Designing a minibinder against a Geobacteraceae Fur family regulator

The target is a Fur family transcriptional regulator from Geobacteraceae, possibly just one domain of it. The site centers on a helical stretch carrying target R62, T63, Y66, R67, E70, A71 and H75, with target K22, L24 and P25 alongside.

Target sequence: MRDANEFKKTKLDQLHALCRAKGLPLTVQRTVIMDALAARTDHPTADEIYEEVKPLLTGVSRTTVYRVLEAFVAHGLVQKIGSSAAKAHFDADVARHHHLECIRCGAISDIPHCEAYDIPLPSSEGNRHQVLDYAIHFRGVCARCRFAGQDPPEESA

Starting binder, 77 residues: QPEPYYFSLRNYTDEQRALLDALVEDLLDRYNGNLSPEVWAALLKFDEAVARGEDDDAYLLIYPDGRVFYGNRDASQ

Folding the sequences together gives this model.
Amino acid sequence: MRDANEFKKTKLDQLHALCRAKGLPLTVQRTVIMDALAARTDHPTADEIYEEVKPLLTGVSRTTVYRVLEAFVAHGLVQKIGSSAAKAHFDADVARHHHLECIRCGAISDIPHCEAYDIPLPSSEGNRHQVLDYAIHFRGVCARCRFAGQDPPEESA
Amino acid sequence: QPEPYYFSLRNYTDEQRALLDALVEDLLDRYNGNLSPEVWAALLKFDEAVARGEDDDAYLLIYPDGRVFYGNRDASQ
């Protein structure tokens, strides 16, 4: 089980190290945006992060939040999760885990890894592509949408 | 052929920053927040050049149709 405060500290330390390595200034804006994203487990869109940080960052523009998040993705600190609705979602946890996209509402949920999802990677020998990792993107119907207007079964999440 | 908007570190005023922000906001609205990887790469390269302040020859072109290019004047001459 991940300690939320320890995870946030880890992500902020990674941001600090990246800025030092790349000669980029460590700004309050970058720090606040990473802190906000690292605290979330619901995989927000850039606009959702913008609305959250706007009262904390006086005068921050929507475009600044998008550009900061995309810079985090470009440098490997954050990952983008595509969806069928074409809006990108962002996840500060870049370690292997899996996602469910709800085809009804577009929500992105975590699916924990377990041994049932272990997949041997394709061979990298010879002239083949070098395969480094995988992630499973499930598509389905989330519990909320599945039981809309009804009482869901317990443990159905 | 419509001319692009041009941004350069040599004369990157507060007015130019505001114009760039407005153009990117329009792109984000037009494409529902989903700009192509090539567009993001160009914007981010320019943002880093601004942040470092060390590449006076860096420039950015933004076309009305949404294409965005980053370049360096010495390399592009």

All structures and effects on binding here come from modeling, and none has been tested experimentally.

At the start, the binder's first helix places D21, V24, E25, L28 and D29 around target R62, T63, Y66 and R67. Its second helix runs W40, L44, D47, E48, A51 and R52 from target Y66 across to target L24 and P25. Each mutant is built on and compared with the template, meaning the best design so far.

The first mutant combines D to E at position 21 with L to A at position 44, and the predicted outcome is a loss of binding strength. Binder E21 keeps the hydrogen bond to target T63 and the salt bridge to target R67, and also hydrogen bonds to target S61. Binder A44 gives up the leucine's packing against target R67, E70 and A71. That lost packing is the likelier cause, though neither replacement is tested alone.

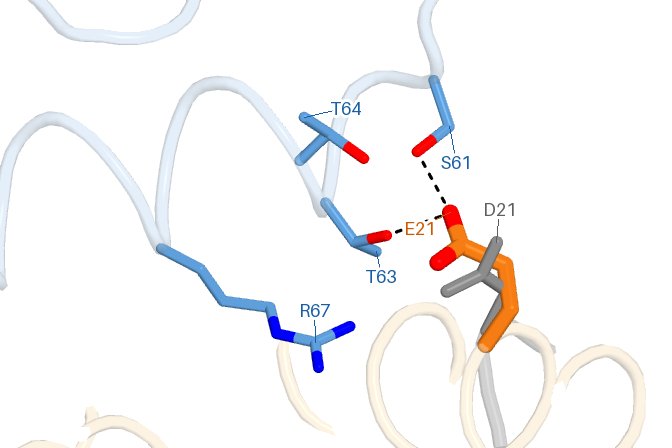
D to E at position 21 near target S61, T63, T64 and R67, with the old side chain gray, the new one orange and target residues blue. The close-ups each come from a single predicted structure, whose polar contacts are dashed; the text goes by what most predictions agree on, which may be fewer bonds.

Next is L to F at position 43, which is predicted to be unfavorable. Neither side chain makes lasting contact with the target from this spot in the second helix, but neighboring binder L44 stops packing against target R67 and E70. The bulkier ring may therefore act indirectly, by disturbing its neighbor.

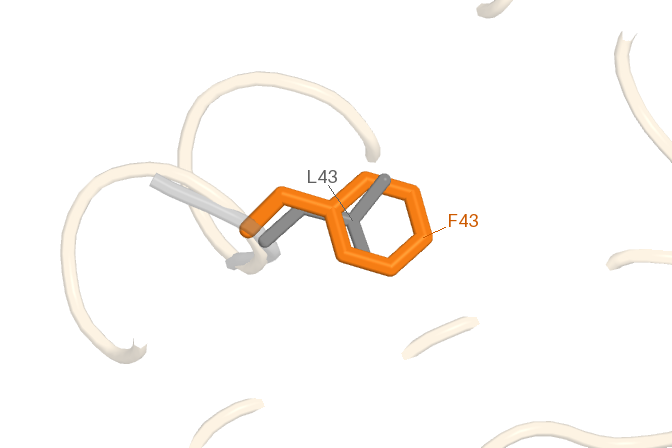
L to F at position 43, with no target residue close enough to draw.

As far as predicted binding goes, V to G at position 24 together with E to D at position 25 is beneficial. Binder G24 only grazes target T63, which the valine rested against. Binder D25 gives up the glutamate's contacts with target R62, salt bridge included, but hydrogen bonds to the backbone of target T63 while still packing on that residue. Binder D21 trades its hydrogen bond to target T63 for packing against target S61 and T63. Smaller side chains may let the first helix settle more snugly, but the credit belongs to the pair. This mutant becomes the template.

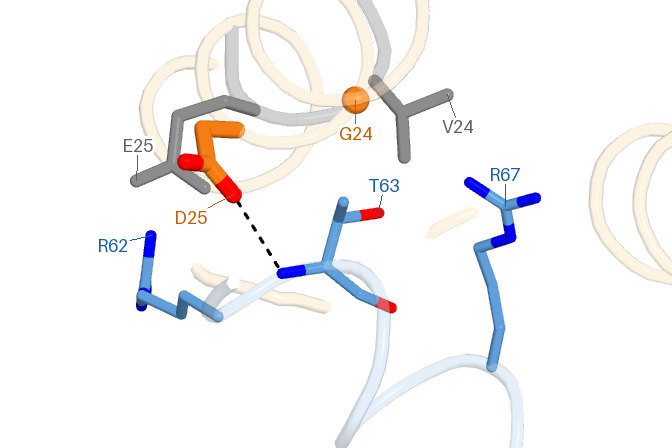
V to G at position 24 and E to D at position 25, with target R62, T63 and R67.

For K in place of D at position 29, the computed call on binding is unfavorable. Binder D29, in the first helix, forms a salt bridge with target R62, whereas the lysine finds no stable partner. Binder D47 gains packing against target R67, but this apparently does not make up for the missing charge pair.

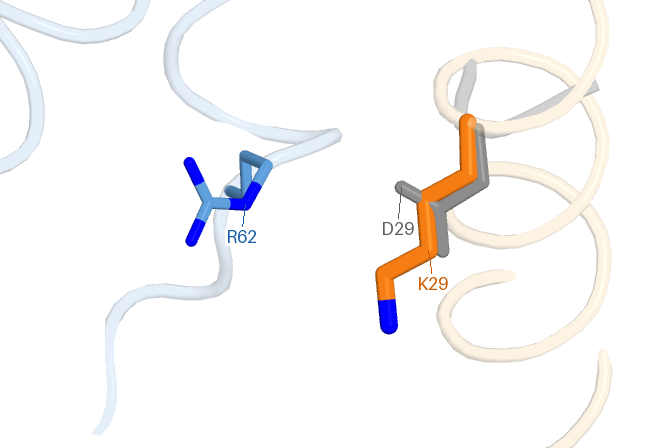
D to K at position 29, with target R62.

With L to T at position 28, predicted recognition of the target is far poorer than in the template. Binder L28 lies against target R62, T63 and Y66. Threonine still reaches target R62 and Y66 but loses T63. It is shorter, more polar and less comfortable in a helix, so it probably fills this space poorly.

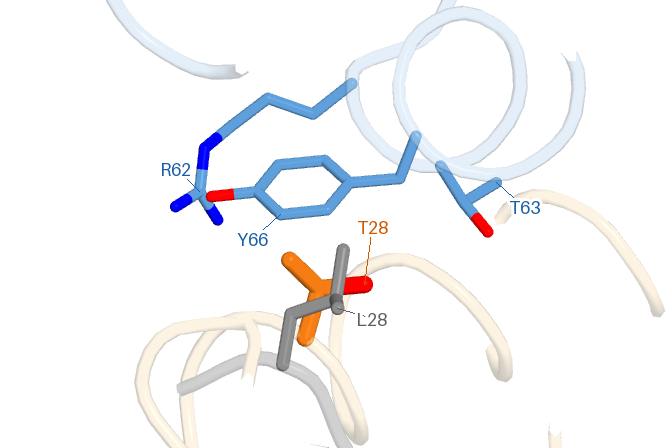
L to T at position 28, with target R62, T63 and Y66.

The mutant with E to F at position 48 is modeled as a much weaker binder. In the template, binder E48 packs against target L24 and hydrogen bonds to target H75. The mutant has no reliable placement on the target, so its contacts cannot be read. Phenylalanine cannot make that hydrogen bond, which may be part of the explanation.

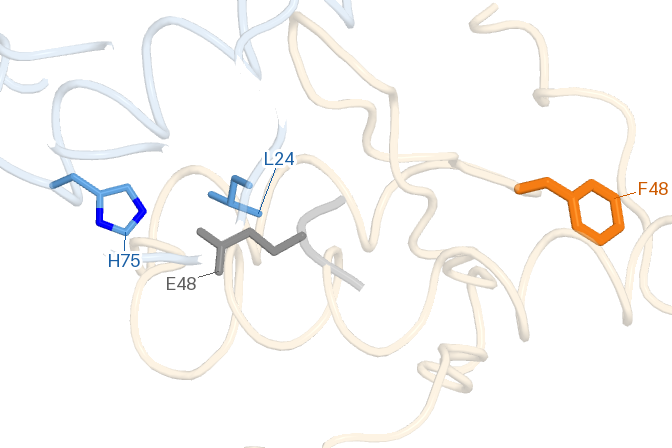
E to F at position 48, laid onto the earlier design's pose, with target L24 and H75.

Going from D to R at position 25 brings a large predicted loss in binding. The model no longer settles on a convincing complex. Binder D25 sits close against target T63 and hydrogen bonds to its backbone. A long, positive side chain plausibly suits neither that close approach nor the nearby target R62.

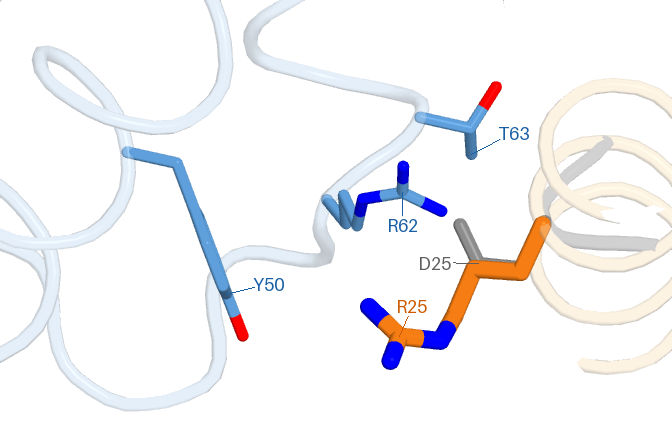
D to R at position 25, laid onto the earlier design's pose, with target Y50, R62 and T63.

L to I at position 44 is predicted to be favorable for binding. Binder I44 keeps the packing against target E70 and A71 and lets go of target R67, which binder D47 now packs against in addition to its salt bridge. The two side chains have the same size, so the gain presumably comes from shape, with the branched isoleucine fitting this surface better. The replacement joins G24 and D25 in the template.

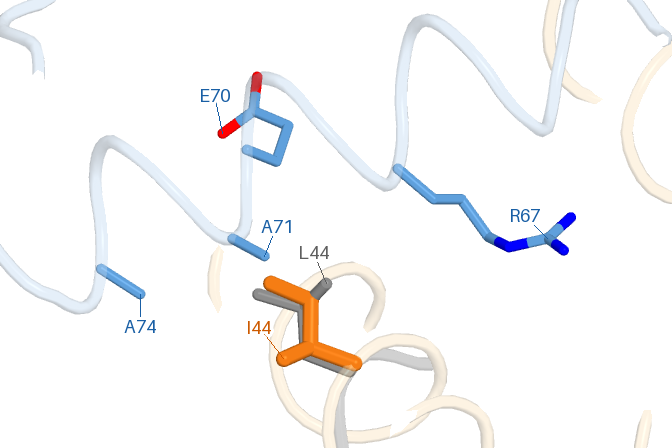
L to I at position 44, with target R67, E70, A71 and A74.

D to Y at position 29 is detrimental to predicted binding. The tyrosine merely brushes target R62, and the salt bridge is gone. An aromatic ring can stack against arginine, but here it seems to offer little in exchange for the carboxylate.

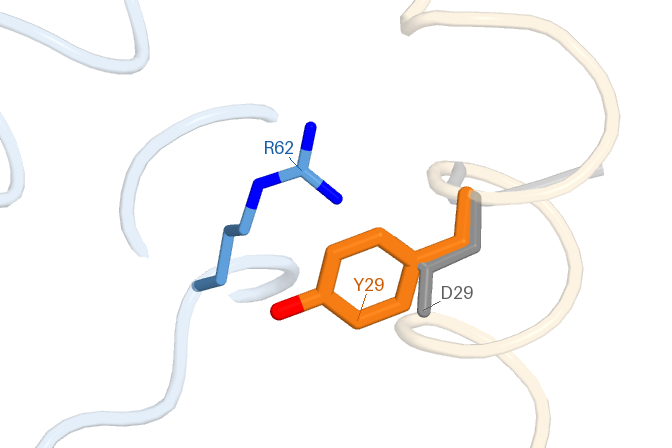
D to Y at position 29, with target R62.

Another mutant pairs L to F at position 43 with D to S at position 74, and the predicted effect on binding is about neutral. In this template binder L43 packs against target R67, and F43 does too, although binder D47 loses its packing there. Binder position 74 is in a loop and has no persistent target contact either way. The phenylalanine was unfavorable earlier, but both the background and the accompanying replacement differ now, so the difference cannot be assigned. The template stays as it is.

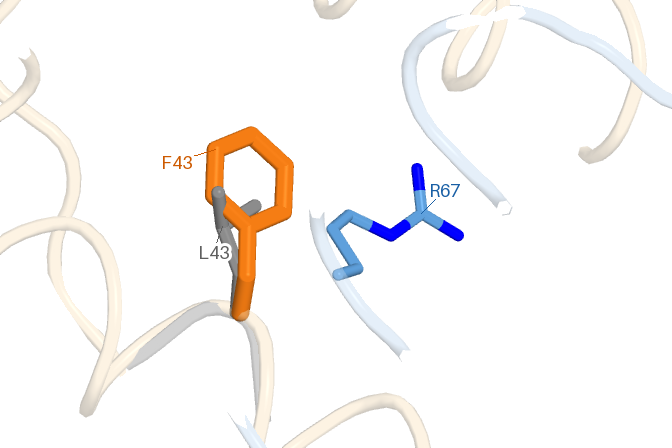
L to F at position 43, with target R67.

With E to A at position 48 and R to Q at position 52, predicted recognition is much poorer than in the template. No dependable bound arrangement emerges. In the template both binder residues pack against target L24, while E48 hydrogen bonds to target H75 and R52 to the backbone of target K22. Shortening both probably loosens this end of the second helix, though their shares cannot be separated.

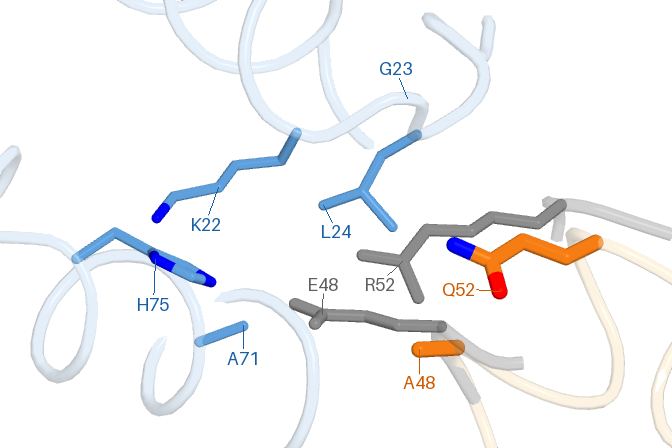
E to A at position 48 and R to Q at position 52, with target K22, G23, L24, A71 and H75.

The mutant with L to N at position 28 looks far weaker as a binder in the model. Its position on the target is uncertain. Asparagine puts a polar amide where leucine covers target R62, T63 and Y66. Taken with the threonine result, this suggests the spot needs a sizable nonpolar side chain.

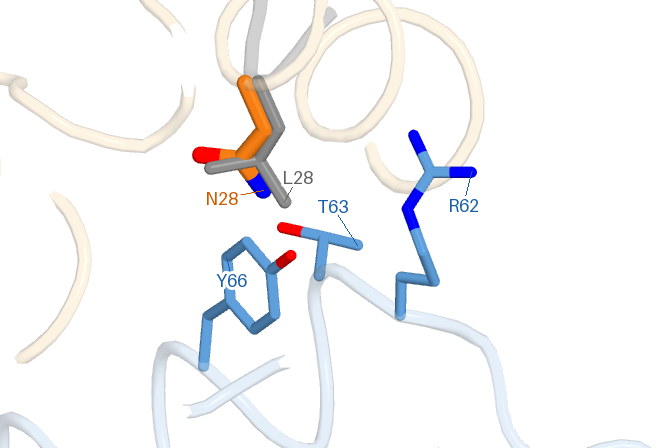
L to N at position 28, with target R62, T63 and Y66.

The predicted outcome of D to E at position 29 is a loss in binding. The charge is unchanged, yet binder E29 hardly reaches target R62 and forms no salt bridge. The extra methylene probably puts the carboxylate in the wrong place, so negative charge alone seems insufficient.

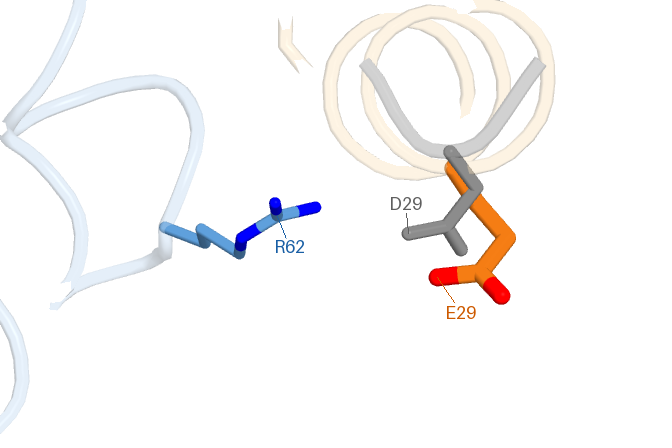
D to E at position 29, with target R62.

D to A at position 29 is computed to be strongly unfavorable. Alanine has no sustained contact with the target, and the salt bridge to target R62 disappears, as it does with lysine, tyrosine and glutamate. That shared loss likely explains the direction of all these results. The contacts do not explain why alanine fares worst.

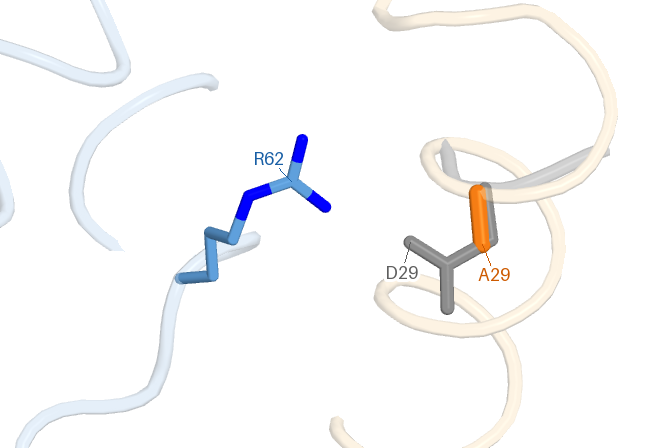
D to A at position 29, with target R62.

As for D to W at position 47, it is highly detrimental to predicted binding. The model cannot place this mutant with any certainty. Binder D47, in the second helix, both packs against target R67 and forms a salt bridge with it. Tryptophan removes the charge and adds a large ring, and either could matter.

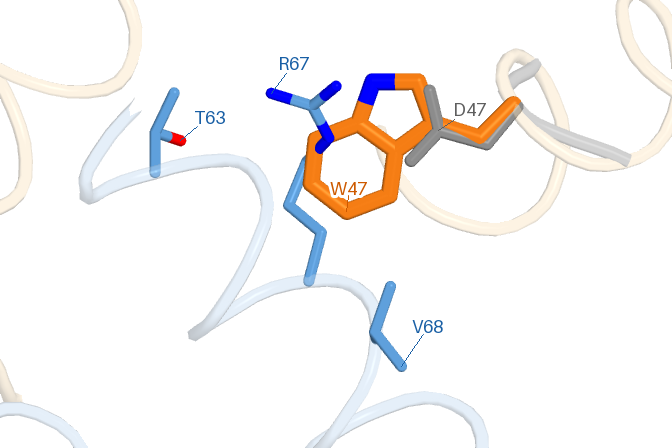
D to W at position 47, laid onto the earlier design's pose, with target T63, R67 and V68.

For D to N at position 47, the computed call on binding is strongly unfavorable. Binder N47 still packs against target R67 but has no salt bridge, and binder D21 loses its own salt bridge to that arginine. Binder D21 and D25 also exchange packing on target T63 for new hydrogen bonds to it. Since asparagine is nearly the same size as aspartate, charge is probably what counts here, which also fits the tryptophan result.

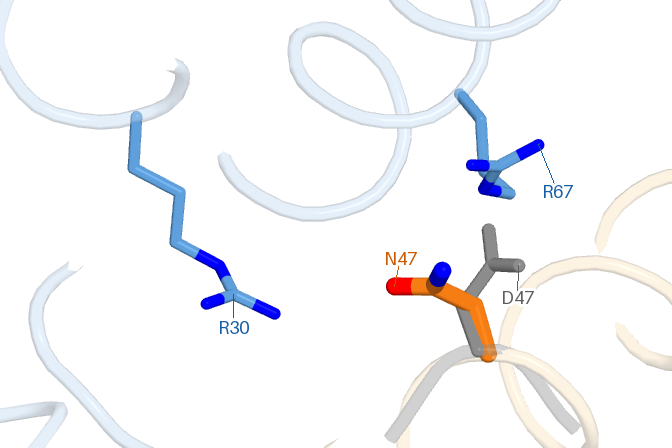
D to N at position 47, with target R30 and R67.

The best design overall carries V to G at position 24, E to D at position 25 and L to I at position 44. It is predicted to bind far better than the starting design, and its interface is modeled with confidence.

Final binder: QPEPYYFSLRNYTDEQRALLDALGDDLLDRYNGNLSPEVWAALIKFDEAVARGEDDDAYLLIYPDGRVFYGNRDASQ

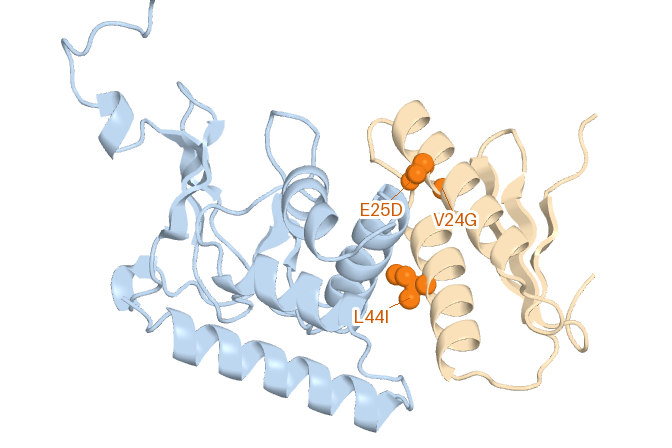
The whole final complex, with the target pale blue, the binder pale orange and the side chains that differ from the start as orange spheres.

For this target, the predictions favor short acidic side chains facing its arginines: binder D29 against target R62, and binder D47, joined by D21, against target R67. Aspartate beats every alternative tried at positions 29 and 47, including close relatives. Beside target T63 they favor the compact binder pair G24 and D25, and disfavor arginine at position 25.

They also favor nonpolar packing from binder L28 against target R62, T63 and Y66, and from binder I44 against target E70 and A71. Avoid small polar residues at position 28 and probably alanine at position 44, and expect no gain from phenylalanine at position 43. Binder W40 lies across target Y66, R67 and E70, and binder A51 against target P25, but neither is varied, so their importance is untested. At the far end of the second helix, the predictions favor keeping binder E48 and R52, whose long polar side chains pack against target L24 while hydrogen bonding to target H75 and the backbone of target K22, respectively.